# Reading a Binder Interface on a Streptomyces DUF4288 Domain

## The two chains

The target is a DUF4288 domain-containing protein from Streptomyces, and the binder is a small, three-helix protein of 88 residues. All structures and binding effects here are computed estimates; none has been tested in an experiment.

Target sequence: MDDVGSWWILVETTTWTHRAWELVRTVPVDGDRDRALARAAELARTCGASGGDSDDPGATGRRVFRVSETNWLVEIAHSRWDESTGSPSTTTTHDRVSAAVLEHAHEPPPAEPPPPGPLRRAFGRG

Starting binder sequence: SEELYRAVKGIVDGFVDLITEMAKEGEPEEALDEALERYLDTAEGVVEYMRRNGVDEDMRYRLVRLRSTYAEILRAIIRNYKERRRAQ

## The site

The binder's helix 3 lies across the target and supplies most of the contacts, with helices 1 and 2 adding a few at the sides. On the target, the strand from Glu22 to Thr26 offers alternating chemistry: acidic Glu22, greasy Val24, basic Arg25. Nearby are Trp16, a broad aromatic surface, and Gly48, whose backbone is open to hydrogen bonding. Further along are His18, His78 and Asp95, and a polar loop around Glu83 and Ser84.

In each round, one or two changes are made to the best design so far, the incumbent. Before reading on past each change, try to guess how it fares.

## Helix 3 along the Glu22 to Thr26 strand

The first round puts leucine in place of Arg60. This binder arginine hydrogen-bonds to the backbone of target Leu23 and Val24 and rests against Val24. The predicted outcome for engagement of the target is no clear change, so the incumbent stays. Leu60 makes no lasting contact with the target, which suggests that the arginine's hydrogen bonds add little here that the model counts.

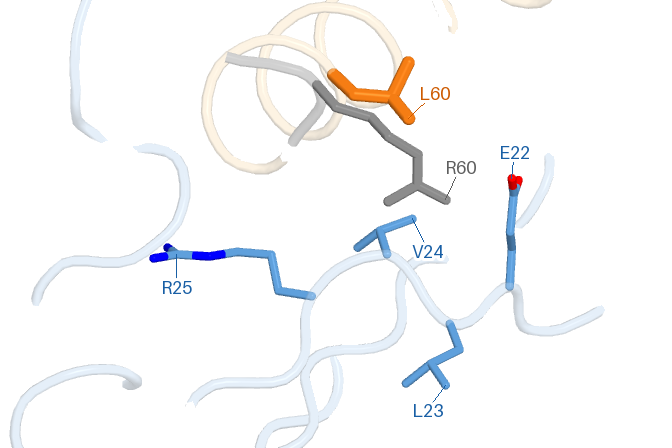
Leucine in place of binder Arg60, near target Glu22, Leu23, Val24 and Arg25; the old side chain is gray, the new one orange and the target's residues blue. The close-ups each come from a single predicted structure, whose polar contacts are dashed; some don't hold up in repeat predictions, and the text doesn't count them.

Next comes isoleucine in place of Val64, a binder residue that sits against target Val24. The variant is predicted to associate about as readily as the incumbent, which is kept. Ile64 still touches Val24; it is slightly larger but equally nonpolar, so the contact probably changes little in kind.

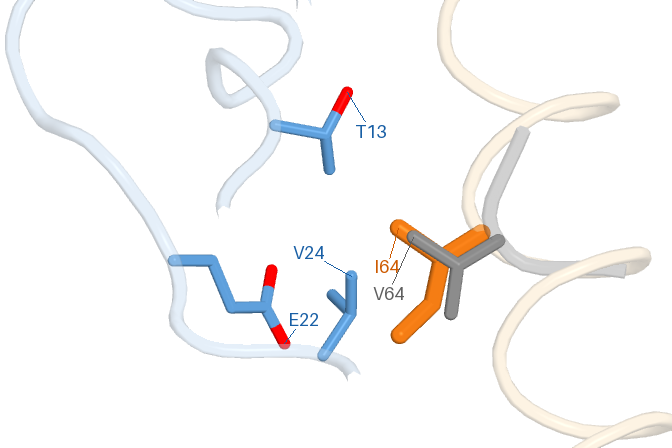
Isoleucine in place of binder Val64, near target Thr13, Glu22 and Val24.

The third round makes two changes: valine in place of Arg60, and leucine in place of Glu72. Arg60 has the backbone hydrogen bonds already described, while Glu72 hydrogen-bonds to target His18 and lies against His18 and Thr91. If you make both, predicted binding goes down, and the incumbent stays. Val60 reaches nothing lasting, and Leu72 keeps Thr91 but loses His18. Binder Glu57 also loses its contacts with Arg25 and Thr26. A nonpolar side chain cannot replace the hydrogen bond to His18, a plausible part of the loss, but the pair was never separated.

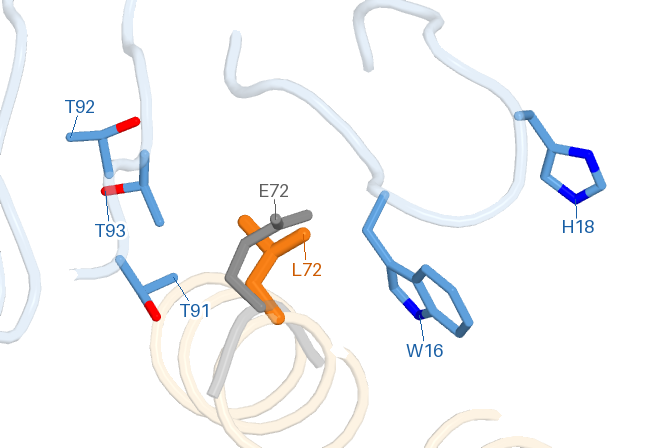
Leucine in place of binder Glu72, near target Trp16, His18, Thr91, Thr92 and Thr93.

Alanine in place of Glu57 follows. The glutamate lies against target Arg25, its opposite in charge, and hydrogen-bonds to the backbone of Thr26. Summed up in a word, the predicted effect is neutral, and the incumbent remains. Ala57 only grazes Val24. The lost contacts would lead you to expect a penalty, and the structure doesn't explain why none appears.

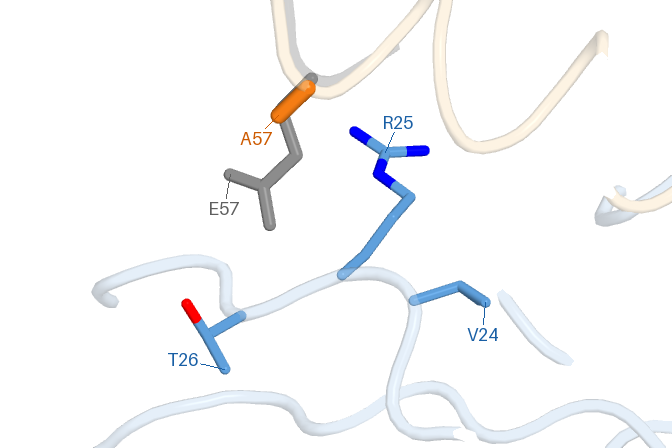
Alanine in place of binder Glu57, near target Val24, Arg25 and Thr26.

Then glutamine in place of Tyr61. This tyrosine is among the busiest binder residues: it rests against target Val11, Val24, Arg25 and Gly48, and hydrogen-bonds to the Gly48 backbone and to Asp95. The predicted outcome for engagement is a heavy loss, so the change is dropped. The model cannot place Gln61 with confidence. Glutamine is polar but has no aromatic ring, so it probably cannot replace the tyrosine's broad contact.

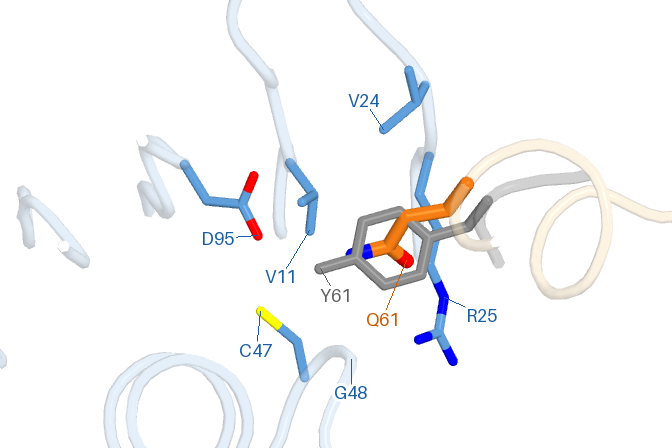
Glutamine in place of binder Tyr61, near target Val11, Val24, Arg25, Cys47, Gly48 and Asp95.

## The two ends of helix 3

This round pairs serine in place of Ala7 with arginine in place of Asn80. Ala7, on helix 1, has no lasting contact with the target. Asn80, toward the far end of helix 3, only brushes target Asp82, Thr85 and Ser89. The double variant is predicted to associate more readily than the incumbent and replaces it. Ser7 still touches nothing, whereas Arg80 forms a salt bridge with Asp82, hydrogen-bonds to Thr85, Ser87 and Ser89, and lies against Thr85. A long, positive side chain suits this acidic, polar patch, so position 80 is the likelier source of the gain, though the two changes were not tested apart.

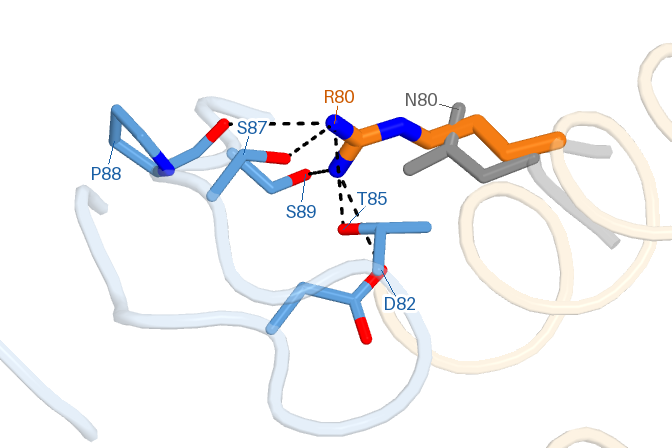
Arginine in place of binder Asn80, near target Asp82, Thr85, Ser87, Pro88 and Ser89.

Back at the start of helix 3, asparagine takes the place of Glu57, together with threonine in place of Ala23 on helix 1. Glu57 holds the contacts with Arg25 and Thr26 seen before; Ala23 skims target Ser84. If you make both changes, predicted binding falls sharply, and the incumbent stays. Asn57 only skims Val24, and Thr23 is no closer to Ser84 than alanine was. Binder Lys9 and Lys24 also lose their contacts with Asp55 and Ser84. Since alanine at 57 was neutral, losing the glutamate's contacts doesn't by itself account for so large a drop, and the pair leaves the cause open.

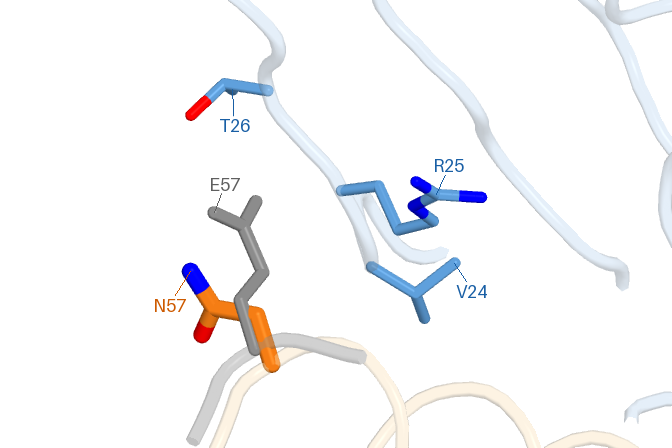
Asparagine in place of binder Glu57, near target Val24, Arg25 and Thr26.

## Around the target's Trp16

Methionine now replaces Arg67. The arginine rests against target Trp16 and forms a salt bridge with Glu22. In a word, the prediction is better, and the variant becomes the incumbent. Met67 gives up the salt bridge but stays against Trp16, where binder Ala43, Val47 and Ala71 now join it. A flexible, nonpolar side chain probably suits the tryptophan's aromatic face better than a charged one.

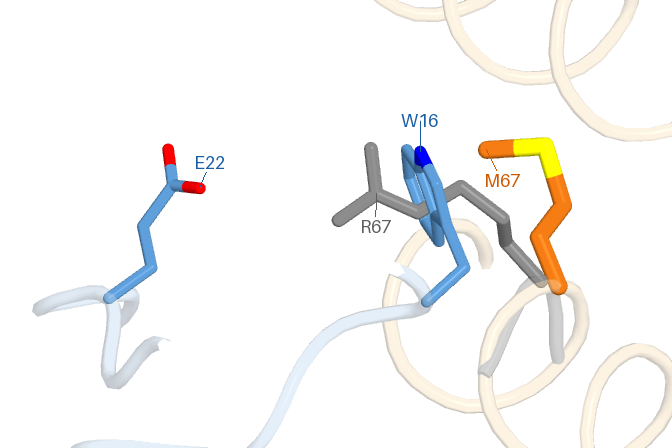
Methionine in place of binder Arg67, near target Trp16 and Glu22.

On helix 2, aspartate replaces Glu44, which hydrogen-bonds to Trp16 and lies against it. The predicted outcome for engagement is no clear change, so the incumbent is kept. Asp44 keeps the hydrogen bond but not the wider contact. It has the same charge on a shorter side chain, and preserving the hydrogen bond may be enough.

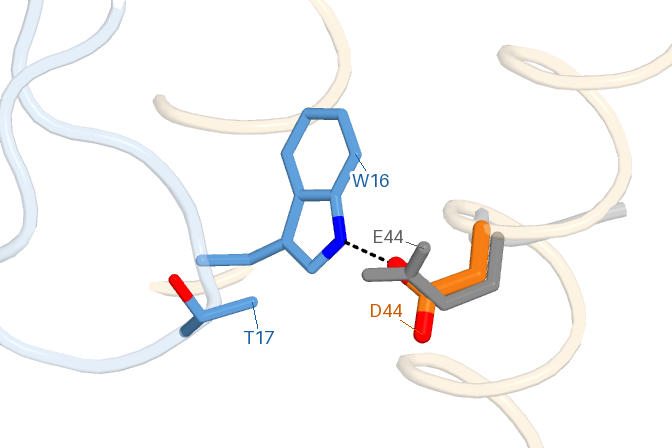
Aspartate in place of binder Glu44, near target Trp16 and Thr17.

## From Gly48 across to Ser84

Two changes come together here: histidine in place of Tyr61, and leucine in place of Arg75. Tyr61 touches Val24 and Arg25 and hydrogen-bonds to the Gly48 backbone and Asp95. Arg75 hydrogen-bonds to the Trp16 backbone and to His18, which it also lies against. The variant is predicted to associate less readily than the incumbent, which holds its place. His61 keeps Val24, Arg25 and Asp95 and gains Cys47, but loses the Gly48 backbone; Leu75 has no lasting contact. Leucine cannot make the arginine's hydrogen bonds, and histidine is smaller than tyrosine. Either could contribute, and the round cannot divide the blame.

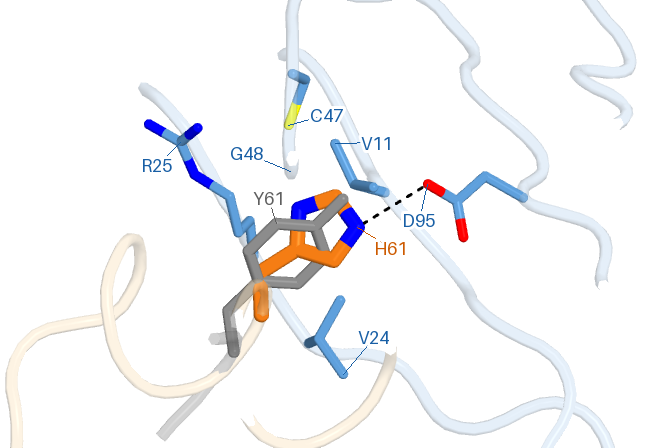
Histidine in place of binder Tyr61, near target Val11, Val24, Arg25, Cys47, Gly48 and Asp95.

On helix 1, methionine replaces Lys24, which rests against target Ser84. If you make this change, predicted binding stays put, and so does the incumbent. Met24 touches the same serine. The lysine's charge had no recorded partner on the target, so losing it probably costs little.

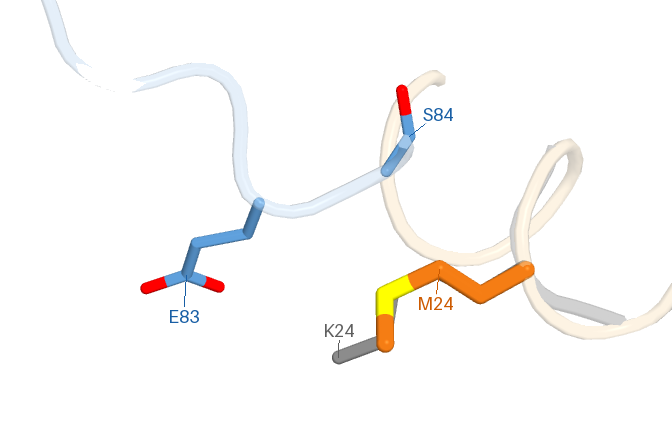
Methionine in place of binder Lys24, near target Glu83 and Ser84.

## The middle and start of helix 3

Position 64 returns, this time with tyrosine in place of Val64. In the current incumbent, the valine only lightly meets target Thr13, Trp16 and Val24. In a word, the predicted result is better, and this variant is the new incumbent. Tyr64 lies against Thr13, Thr15, Trp16, Glu22 and Val24, and binder Arg60 regains a hydrogen bond to the Leu23 backbone. The likely reason is size: a large aromatic side chain covers ground that valine cannot.

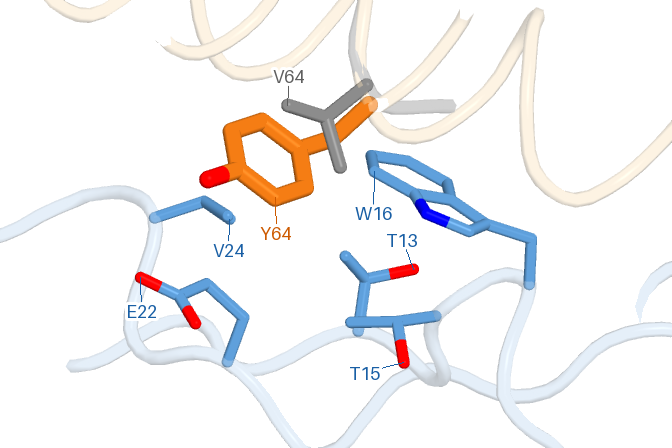
Tyrosine in place of binder Val64, near target Thr13, Thr15, Trp16, Glu22 and Val24.

Leucine then replaces Glu57, which now hydrogen-bonds to the Thr26 side chain as well as its backbone, and still rests against Arg25. The predicted outcome for engagement is a loss, and the change is not carried forward. Leu57 makes no lasting contact, and Arg60 loses its bonds to Glu22 and Leu23. Leucine offers neither charge nor hydrogen bonding to Arg25 and Thr26, which may matter more in this incumbent than in the one where alanine was neutral.

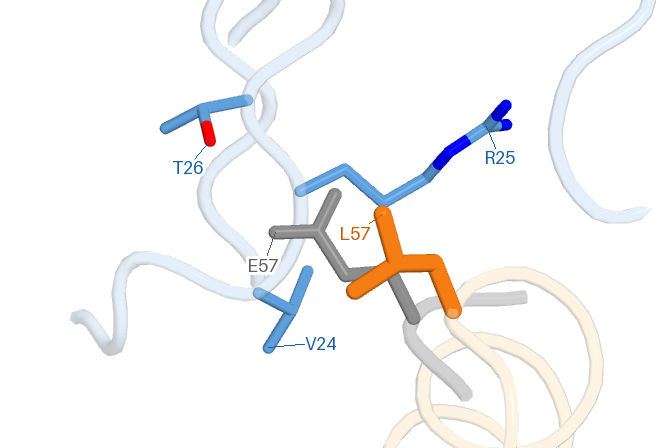
Leucine in place of binder Glu57, near target Val24, Arg25 and Thr26.

## Helix 2 and the Trp16 side

Phenylalanine replaces Tyr39 on helix 2, a residue with no lasting contact with the target. The variant is predicted to associate about as readily as the incumbent, which stays. Phe39 makes no contact either. Only a hydroxyl group is lost, and away from the target that probably matters little.

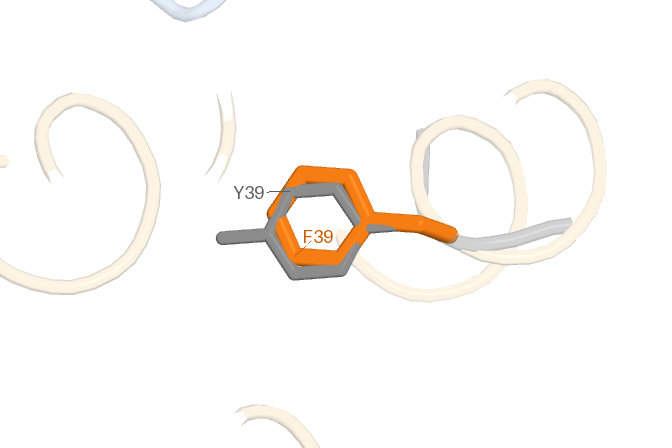
Phenylalanine in place of binder Tyr39, with no target residue close enough to be drawn.

Lysine now replaces Met67, the residue resting against Trp16. If you make this change, predicted binding drops steeply, and the incumbent keeps methionine. Lys67 still touches Trp16, but Glu44 loses its hydrogen bond to that tryptophan, and Arg60 its salt bridge with Glu22. A charged side chain is probably a poor fit in this largely nonpolar cluster.

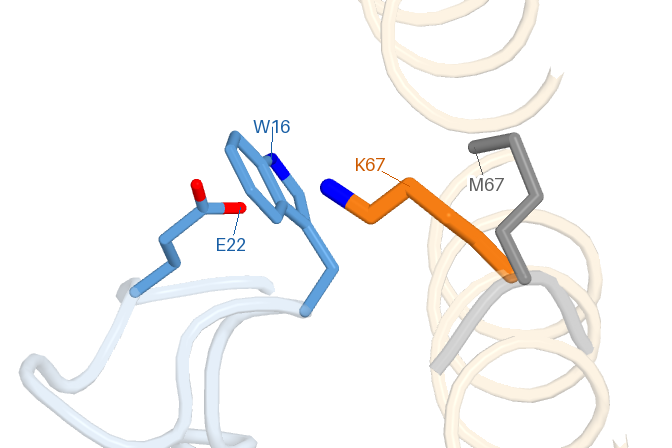
Lysine in place of binder Met67, near target Trp16 and Glu22.

## Helix 1 at Asp55

Asparagine replaces Lys9 while methionine replaces Val47. Lys9 forms a salt bridge with target Asp55; Val47, on helix 2, lies against Trp16. In a word, the prediction is much worse, and the incumbent stands. Asn9 hydrogen-bonds to the Asp53 backbone instead, and Met47 still meets Trp16. Asparagine has no charge to pair with Asp55, a plausible contributor, but the effect of Met47 was not isolated.

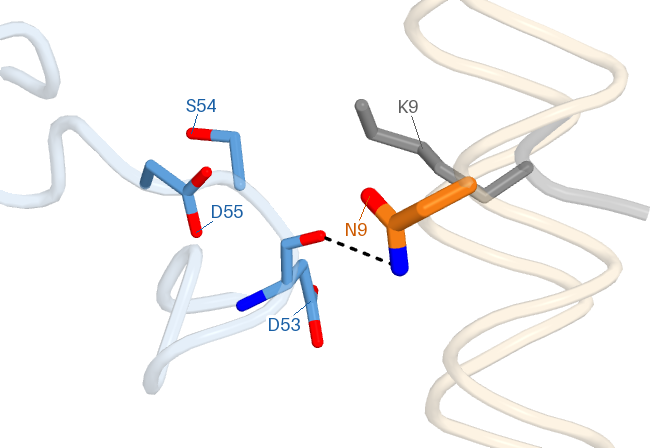
Asparagine in place of binder Lys9, near target Asp53, Ser54 and Asp55.

Arginine in place of the same Lys9 again concerns the salt bridge with Asp55. The predicted outcome for engagement is no clear change, and the incumbent is kept. Arg9 forms the same salt bridge, so preserving the positive charge probably preserves the interaction.

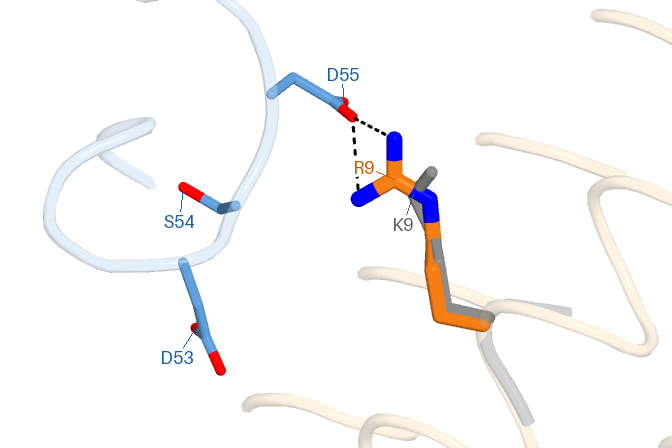
Arginine in place of binder Lys9, near target Asp53, Ser54 and Asp55.

## The finished design

The best design overall is the incumbent that arose with Tyr64. It differs from the start by Ser7, Tyr64, Met67 and Arg80, and is predicted to bind far better than the starting design.

Final binder sequence: SEELYRSVKGIVDGFVDLITEMAKEGEPEEALDEALERYLDTAEGVVEYMRRNGVDEDMRYRLYRLMSTYAEILRAIIRRYKERRRAQ

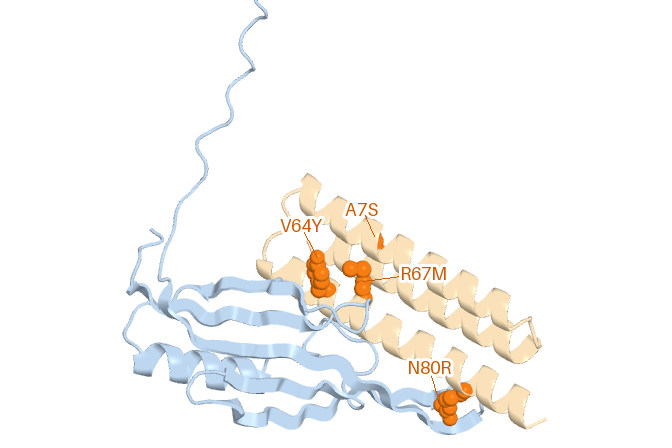
The whole final complex, with the target pale blue, the binder pale orange, and the side chains that differ from the start shown as orange spheres.

## What this target wants from a binder

The predictions favor a helix 3 that meets the target with large aromatic and nonpolar side chains at its center and well-placed charge around them. Position 61 favors tyrosine: glutamine fares far worse, and histidine does worse in a pair. Position 64 also favors tyrosine, which spreads over Trp16 and its neighbors, while valine and isoleucine rank alike below it. Position 67, facing Trp16, favors methionine over either arginine or lysine, even with Glu22 nearby.

Around that center, charge appears to help where it has a partner. Arginine at 80 answers Asp82 and its polar neighbors, though it arrived with Ser7. A positive residue at 9 suits Asp55, with lysine and arginine equivalent; asparagine's poor showing came alongside another change. Glutamate at 57 is a sensible default opposite Arg25: alanine was tolerated early, leucine was worse later, and asparagine was far worse in a pair. Glu72 and Arg75, which both reach His18, are best left alone, since leucine at each appeared only in losing pairs.

Other positions look forgiving. Position 60 accepts leucine, although valine there was part of a losing pair; 24 accepts methionine, 39 phenylalanine and 44 aspartate. The main things to avoid are shrinking the aromatic contact at 61, placing a charge at 67 against Trp16, and putting a greasy side chain at 57 where it finds no partner.